# Mutating an antibody Fv against an ABM domain-containing protein

Target, an ABM domain-containing protein: MTAMNVVHMRVKPGKEDDYVRLHQEMDIRSMPGGRNFWLIRSGERSFVVVGEWDSLEAMANARPAMVANLDKLRPLLEDLGGGRGLTEPWSGEVSLHVKP

Starting antibody Fv: VH: QVQLVESGGGLIQPGGSLRLSCAVSGFLFRIVDMTWVRQAPGKGLEWVSVISWNGDTYYADSVVGRFTISRDNSKNTLYLQMNSLRAEDTAVYYCASEKFNFYSPYQLAYWGQGTLVTVSS VL: DIQMTQSPSTLSASVGDRVTITCRASQSIRHKLAWYQQKPGKAPKLLIYDAEFAQSGVPSRFSGSGSGTEFTLTISSLQPDDFATYYCQQLINYDKHTFGQGTKVDIK

The two are predicted to dock like this:
Amino acid sequence: MTAMNVVHMRVKPGKEDDYVRLHQEMDIRSMPGGRNFWLIRSGERSFVVVGEWDSLEAMANARPAMVANLDKLRPLLEDLGGGRGLTEPWSGEVSLHVKP
Amino acid sequence: QVQLVESGGGLIQPGGSLRLSCAVSGFLFRIVDMTWVRQAPGKGLEWVSVISWNGDTYYADSVVGRFTISRDNSKNTLYLQMNSLRAEDTAVYYCASEKFNFYSPYQLAYWGQGTLVTVSS
Amino acid sequence: DIQMTQSPSTLSASVGDRVTITCRASQSIRHKLAWYQQKPGKAPKLLIYDAEFAQSGVPSRFSGSGSGTEFTLTISSLQPDDFATYYCQQLINYDKHTFGQGTKVDIK
């Protein structure tokens, strides 16, 4: 069953282009069970990463690589506050997919 | 409303066996690593064992070969089979879990209240 | 295995004091460190994760810092509710997530 992860991040002032560039350099297409990946710019310094996976298990298997990627991004990110740290995530199985 | 509830503790003689259970609710158990931590009376916390979401198991040197961690994803339950128990295994046993974050490393965000194991001759 | 050494093992302090607890790793753990608070008869409570980020609901007087092998937990102005035992834990690898021996903070 298709799984998705959605992760909000806030970038330090002046680091937005570096943040996008680092994502362009990441080879997330090589991760087993990965389908589509999007980087959404939801505000001046606000970004949302969206990943689509073959299954929850495929997503969970990719986590060590994502943790390593965050270590590369860490210098560019600011604390979201309220106990969220650098990333605010939602993950789960797709319950409804409406196709045009 | 995450809950972790340990059970199965009690008094046992040296060389005996016990099986601890941890019932889990409030999050997606099958993709989360699960941990046992123990605390001997008046002592500090000791990491005991972890089982990954995919079933790989790891143990502290003090328990390897005697303890077996396992999980049943259909019942949202973590287990610890403890064999060849010794007096030094006397402790409160906690199950603990991370809050799943696709980017975050493992931290023990959720804890049960613990179950007491007493190994006494 | 990575050894975690806390300092001091015990300390006495008064309400309002600034309290600093240190944790040293036997090798680099980068930023993969958590701090826990434990009161007698209770389960540990996560305070700080990734060395520096406060868990939700943790008072702002608690802060963490450090990377590599040296880490600190600071309580900027000690409150009555803060008399407890504090533990660090390293989480650099897949396993052997060792704790420090603990620091007991007592009323002076």

The site includes a helical stretch of the target from L56 to R74, strand residues such as N5, V7, M9 and S91, and loop residues between D79 and T87. Heavy CDR3 reaches both helix and strand residues, while the light chain meets D71, R74 and the loop.

Binder residues are marked heavy or light, and unmarked residues belong to the target. Numbering is sequential along each chain. Nothing here is measured: all structures and effects on binding are a model's predictions. Each variant is compared with the parent sequence, the best design so far.

## 1. Heavy F102->M and heavy P105->Y

Q: True or false: heavy F102->M with heavy P105->Y would favor binding.

A: False; predicted binding is about the same, so the parent sequence stays. Methionine at heavy 102 keeps the phenylalanine's contacts with target N5, W53, M59, A62 and M66, losing only R63, which suggests that a ring is not essential here. Heavy 105 only grazes R63 and V67, whether proline or tyrosine.

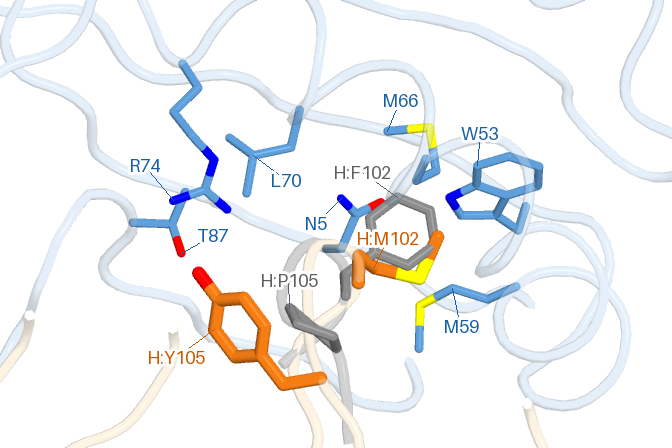
Heavy F102->M and P105->Y, with old side chains gray, new ones orange and target residues, including N5, W53, M59 and M66, blue. Dashes in these pictures mark polar contacts in a single prediction; a bond that most other predictions lack is treated as absent in the text.

## 2. Heavy F102->Y and heavy Y103->L

Q: Is heavy F102->Y with heavy Y103->L expected to enhance or reduce affinity?

A: It is expected to reduce it sharply. In the parent sequence, heavy F102 lies against M59 and M66, and heavy Y103 against V7, M9, M66, L70 and T87. The variant cannot be placed reliably, so its contacts are unknown. A hydroxyl in greasy surroundings or the loss of a ring could be responsible.

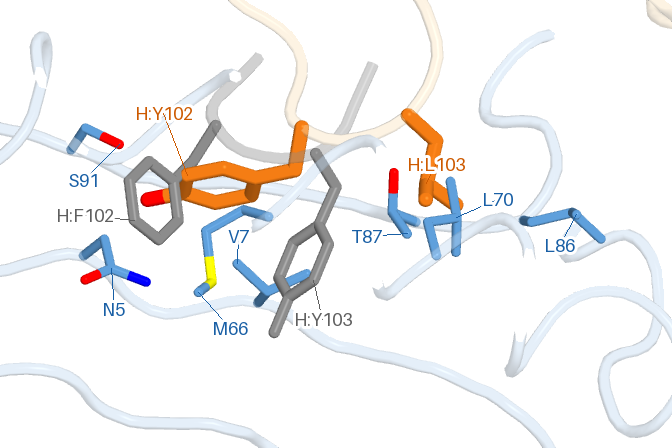
Heavy F102->Y and Y103->L, laid onto the parent sequence's pose near target N5, V7, M66 and L70.

## 3. Light E52->L

Q: Would light E52->L likely compromise the binder's hold?

A: Yes, the predicted hold weakens. Light E52 forms a salt bridge with R74, whereas leucine finds no lasting partner. Light K32 now sits close to R74, suggesting that the acid helps offset neighboring positive charges. Heavy P105 gains contact with R63, but hydrogen bonds to T87, R63 and D71 disappear.

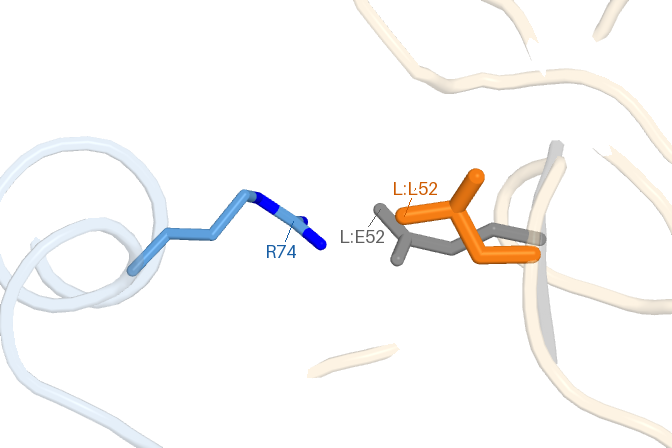
Light E52->L beside target R74.

## 4. Heavy L28->N and heavy R30->L

Q: Would heavy L28->N with heavy R30->L be worth keeping?

A: No, predicted binding declines steeply. In the parent sequence, heavy L28 rests on L56 and heavy R30 pairs with the acids E57 and E93. No dependable pose emerges for the variant, so blaming the lost hydrophobic contact or the lost charge is conjecture.

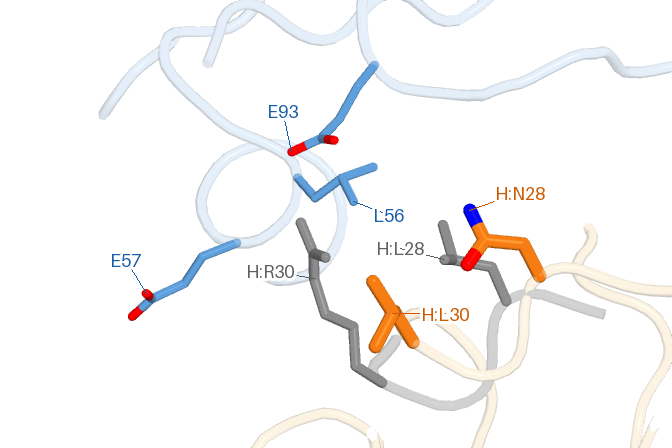
Heavy L28->N and R30->L near target L56, E57 and E93.

## 5. Heavy F102->I and heavy P105->Y

Q: Is heavy F102->I with heavy P105->Y best classed as affinity-enhancing, reducing or neutral?

A: It is predicted to be enhancing, and both mutations enter the parent sequence. Heavy I102 keeps target N5, W53, M59 and M66 while giving up A62 and R63. Heavy Y105 settles against R63 and V67, which proline only brushes, and heavy F100 gains A60. Variant 1 has the same tyrosine, so the compact, branched isoleucine seems to accommodate it better than methionine does.

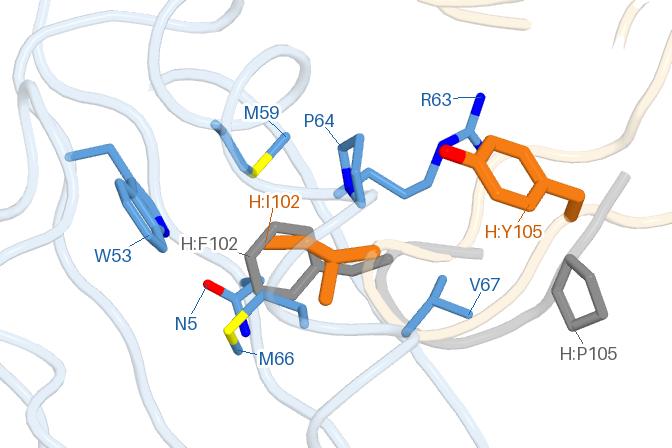
Heavy F102->I and P105->Y among target N5, W53, M59, R63, M66 and V67.

## 6. Heavy W53->F and heavy Q107->G

Q: Does heavy W53->F with heavy Q107->G make a better binder?

A: Yes, according to the prediction, and both are carried forward. The smaller ring at heavy 53 keeps A60 and N61 but loses E57 in this pose, while heavy R30 gains contact with L56. Heavy 107 has no stable target contact before or after. The contacts do not clearly explain the gain, and neither mutation can be credited alone.

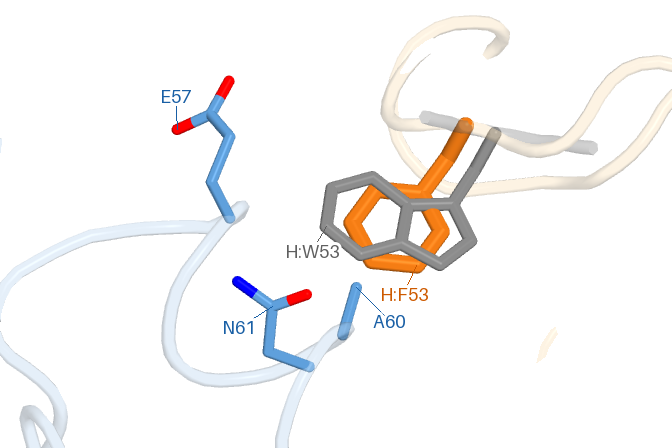
Heavy W53->F beside target E57, A60 and N61.

## 7. Heavy E98->D

Q: True or false: heavy E98->D would favor binding.

A: True; modelled binding improves, and the mutation joins the parent sequence. Both acids form a salt bridge with R63, but with aspartate the backbone of heavy K99 also hydrogen-bonds to that arginine. The shorter side chain may draw R63 closer to the loop.

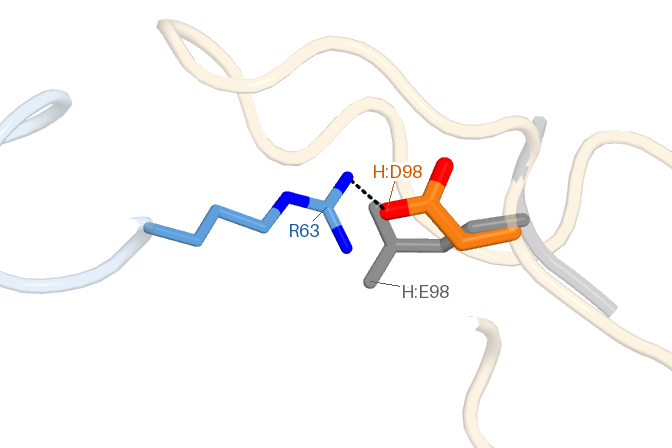
Heavy E98->D beside target R63.

## 8. Heavy F100->M and light S56->D

Q: Should heavy F100->M with light S56->D raise or lower affinity?

A: It is expected to lower it. Methionine at heavy 100 retains A60 and R63 but loses M59 and S91, though heavy L28 and heavy I102 pick up contacts. Light 56 only skims G82 and G83 in either form. The missing ring is the likelier cause, although the mutations are not tested separately.

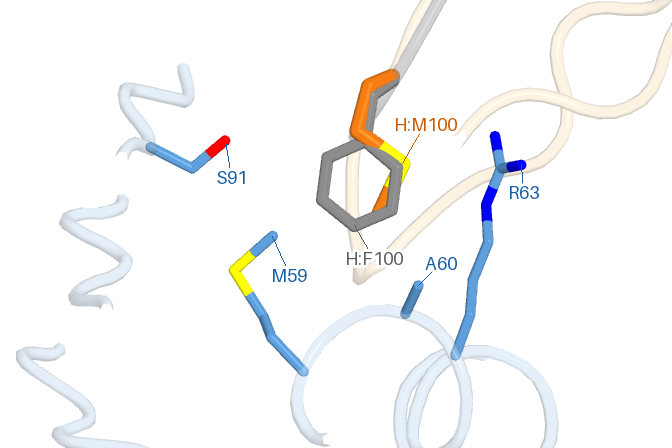
Heavy F100->M among target M59, A60, R63 and S91.

## 9. Heavy I102->P and light K32->S

Q: Would heavy I102->P with light K32->S loosen the binder's grip?

A: Yes, a looser grip is predicted. Proline at heavy 102 keeps N5 and reaches P89, but abandons target W53, M59 and M66. Serine at light 32 forfeits the salt bridge to D71, and light H31 loses its hydrogen bond there. Either set of losses could outweigh the hydrogen bonds that light Y49 gains to the G83 and G85 backbone.

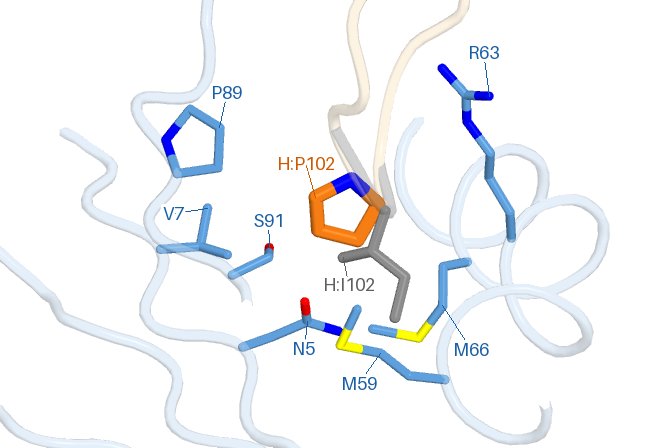
Heavy I102->P near target N5, M59, M66 and P89.

## 10. Heavy Y105->P

Q: If heavy Y105->P were adopted, would it be worth keeping?

A: No, computed binding falls greatly. The restored proline hardly reaches R63 and V67, where tyrosine fits snugly. R63 also loses its hydrogen bond to the heavy K99 backbone and its contact with heavy F100. This single reversal suggests that the tyrosine both covers the helix and helps organize the loop around R63.

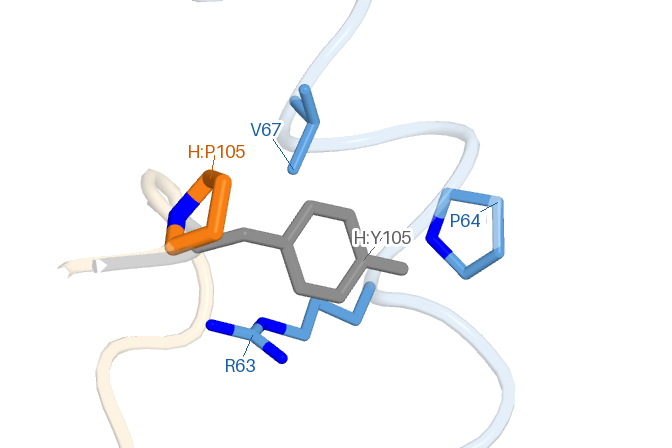
Heavy Y105->P beside target R63, P64 and V67.

## 11. Heavy F100->N

Q: Which describes heavy F100->N: affinity-enhancing, reducing or neutral?

A: Strongly reducing, as modelled. Phenylalanine spans M59, A60, R63 and S91, whereas asparagine makes only glancing contact with R63. Heavy R30 also slips off L56. A small polar side chain apparently cannot cover this patch, which fits the reading of variant 8.

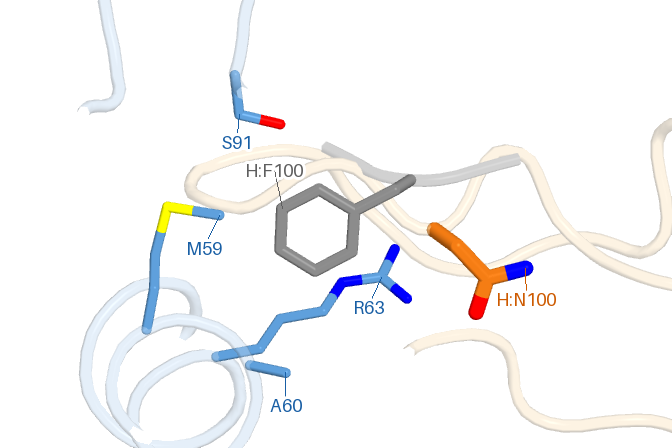
Heavy F100->N among target M59, A60, R63 and S91.

## 12. Heavy R30->Y and heavy D98->N

Q: Does heavy R30->Y with heavy D98->N improve this binder?

A: No, it is predicted to be far worse. Tyrosine at heavy 30 stays on L56 but trades the E93 salt bridge for packing and a hydrogen bond to that residue's backbone. Neutral heavy N98 lets go of R63, as does the heavy K99 backbone. Heavy D33 pairs with R63 instead, and heavy I31 and heavy F53 shift their contacts. Losing the original charge pairs probably matters, but their shares cannot be separated.

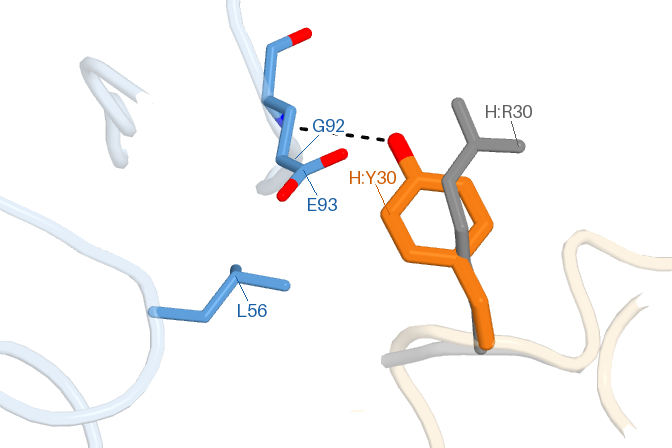
Heavy R30->Y near target L56, G92 and E93, with the old binder laid onto the new pose.

## 13. Heavy Y103->K

Q: True or false: heavy Y103->K would favor binding.

A: False; it is predicted to disfavor binding severely. Lysine still touches V7, M9 and L70 and adds V49, but loses M66 and T87. Placing a charge among these nonpolar residues probably costs more than its long carbon chain can recover.

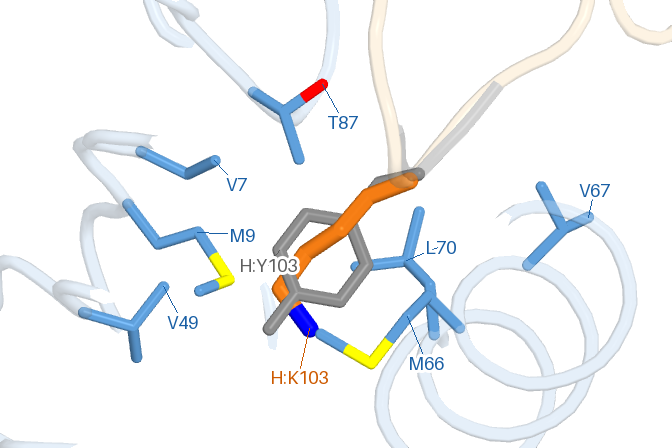
Heavy Y103->K among target V7, M9, V49, M66, L70 and T87.

## 14. Heavy F100->Y and light F53->R

Q: Is heavy F100->Y with light F53->R expected to enhance or reduce affinity?

A: A large reduction is expected. Heavy Y100 preserves the phenylalanine's contacts and adds a hydrogen bond to the M59 backbone. Light F53 lies against D79, G85 and L86; arginine keeps L86 and forms a salt bridge with D79, but brings positive charge near R74. Light K32 also nears R74, light E52 loses its salt bridge there, and light Y49 loses its bond to the R84 backbone. Repulsion around R74 seems the likelier cause, though the tyrosine may contribute.

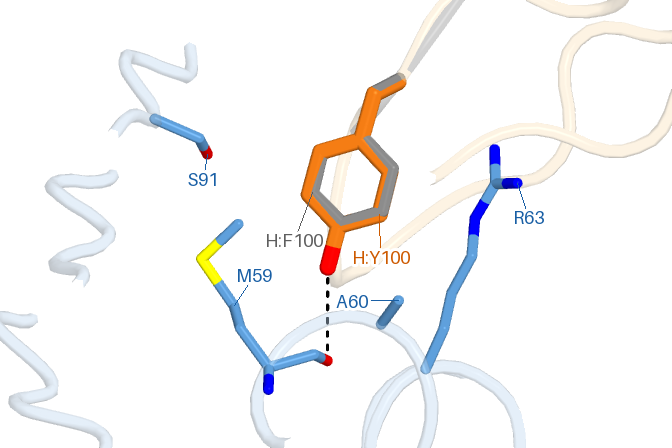
Heavy F100->Y among target M59, A60, R63 and S91.

## 15. Heavy Y103->V

Q: Would heavy Y103->V likely compromise the hold on the target?

A: Yes, the modelled hold is weaker. Valine keeps V7, M66, L70 and T87 but no longer reaches M9. The penalty is milder than with lysine, suggesting that this pocket tolerates a small nonpolar residue better than a charged one, yet prefers the full ring.

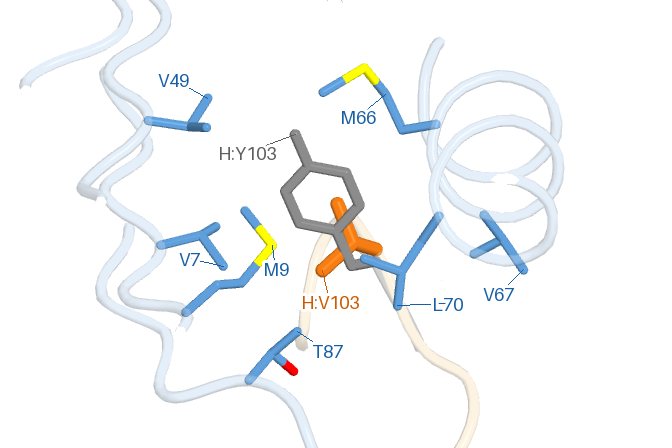
Heavy Y103->V among target V7, M9, M66, L70 and T87.

## The resulting design

The best design overall comes from variant 7: VH: QVQLVESGGGLIQPGGSLRLSCAVSGFLFRIVDMTWVRQAPGKGLEWVSVISFNGDTYYADSVVGRFTISRDNSKNTLYLQMNSLRAEDTAVYYCASDKFNIYSYYGLAYWGQGTLVTVSS VL: DIQMTQSPSTLSASVGDRVTITCRASQSIRHKLAWYQQKPGKAPKLLIYDAEFAQSGVPSRFSGSGSGTEFTLTISSLQPDDFATYYCQQLINYDKHTFGQGTKVDIK

It carries heavy W53->F, E98->D, F102->I, P105->Y and Q107->G. It is predicted to bind far better than the starting Fv, with a confidently modelled interface.

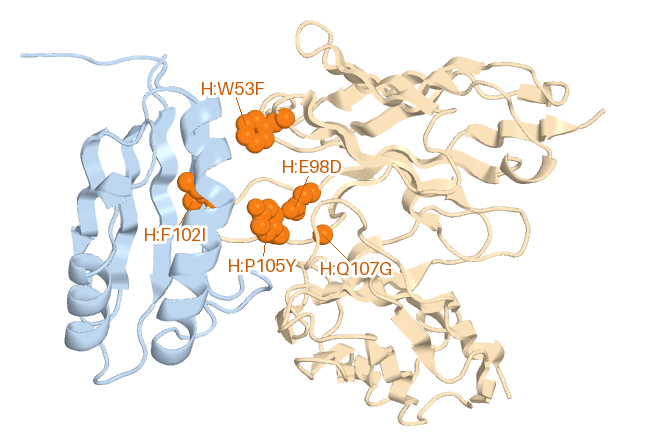
The whole final complex, with the target pale blue, the binder pale orange and side chains that differ from the start as orange spheres.

## What this target wants from a binder

The predictions favor a hydrophobic and aromatic core in heavy CDR3. That means phenylalanine at heavy 100 across M59 and S91, isoleucine at heavy 102 against target W53 and M66, tyrosine at heavy 103 reaching V7, M9 and L70, and tyrosine at heavy 105 over R63 and V67.

Around that core, they favor complementary charges. R63 takes a short acid at heavy 98 along with hydrogen bonds from the loop's backbone. E93 pairs with heavy R30, D71 with light R30 and light K32, and R74 with light D50 and light E52. The favored design also has phenylalanine at heavy 53 against A60 and N61, and at light 53 against G85 and L86.

The predictions disfavor a small polar residue at heavy 100, a charged or small one at heavy 103, proline at heavy 105, and removal of the acid at light 52. Paired mutations suggest, less certainly, avoiding proline at heavy 102, added positive charge near R74, and loss of the salt bridges to R63, D71 or E93.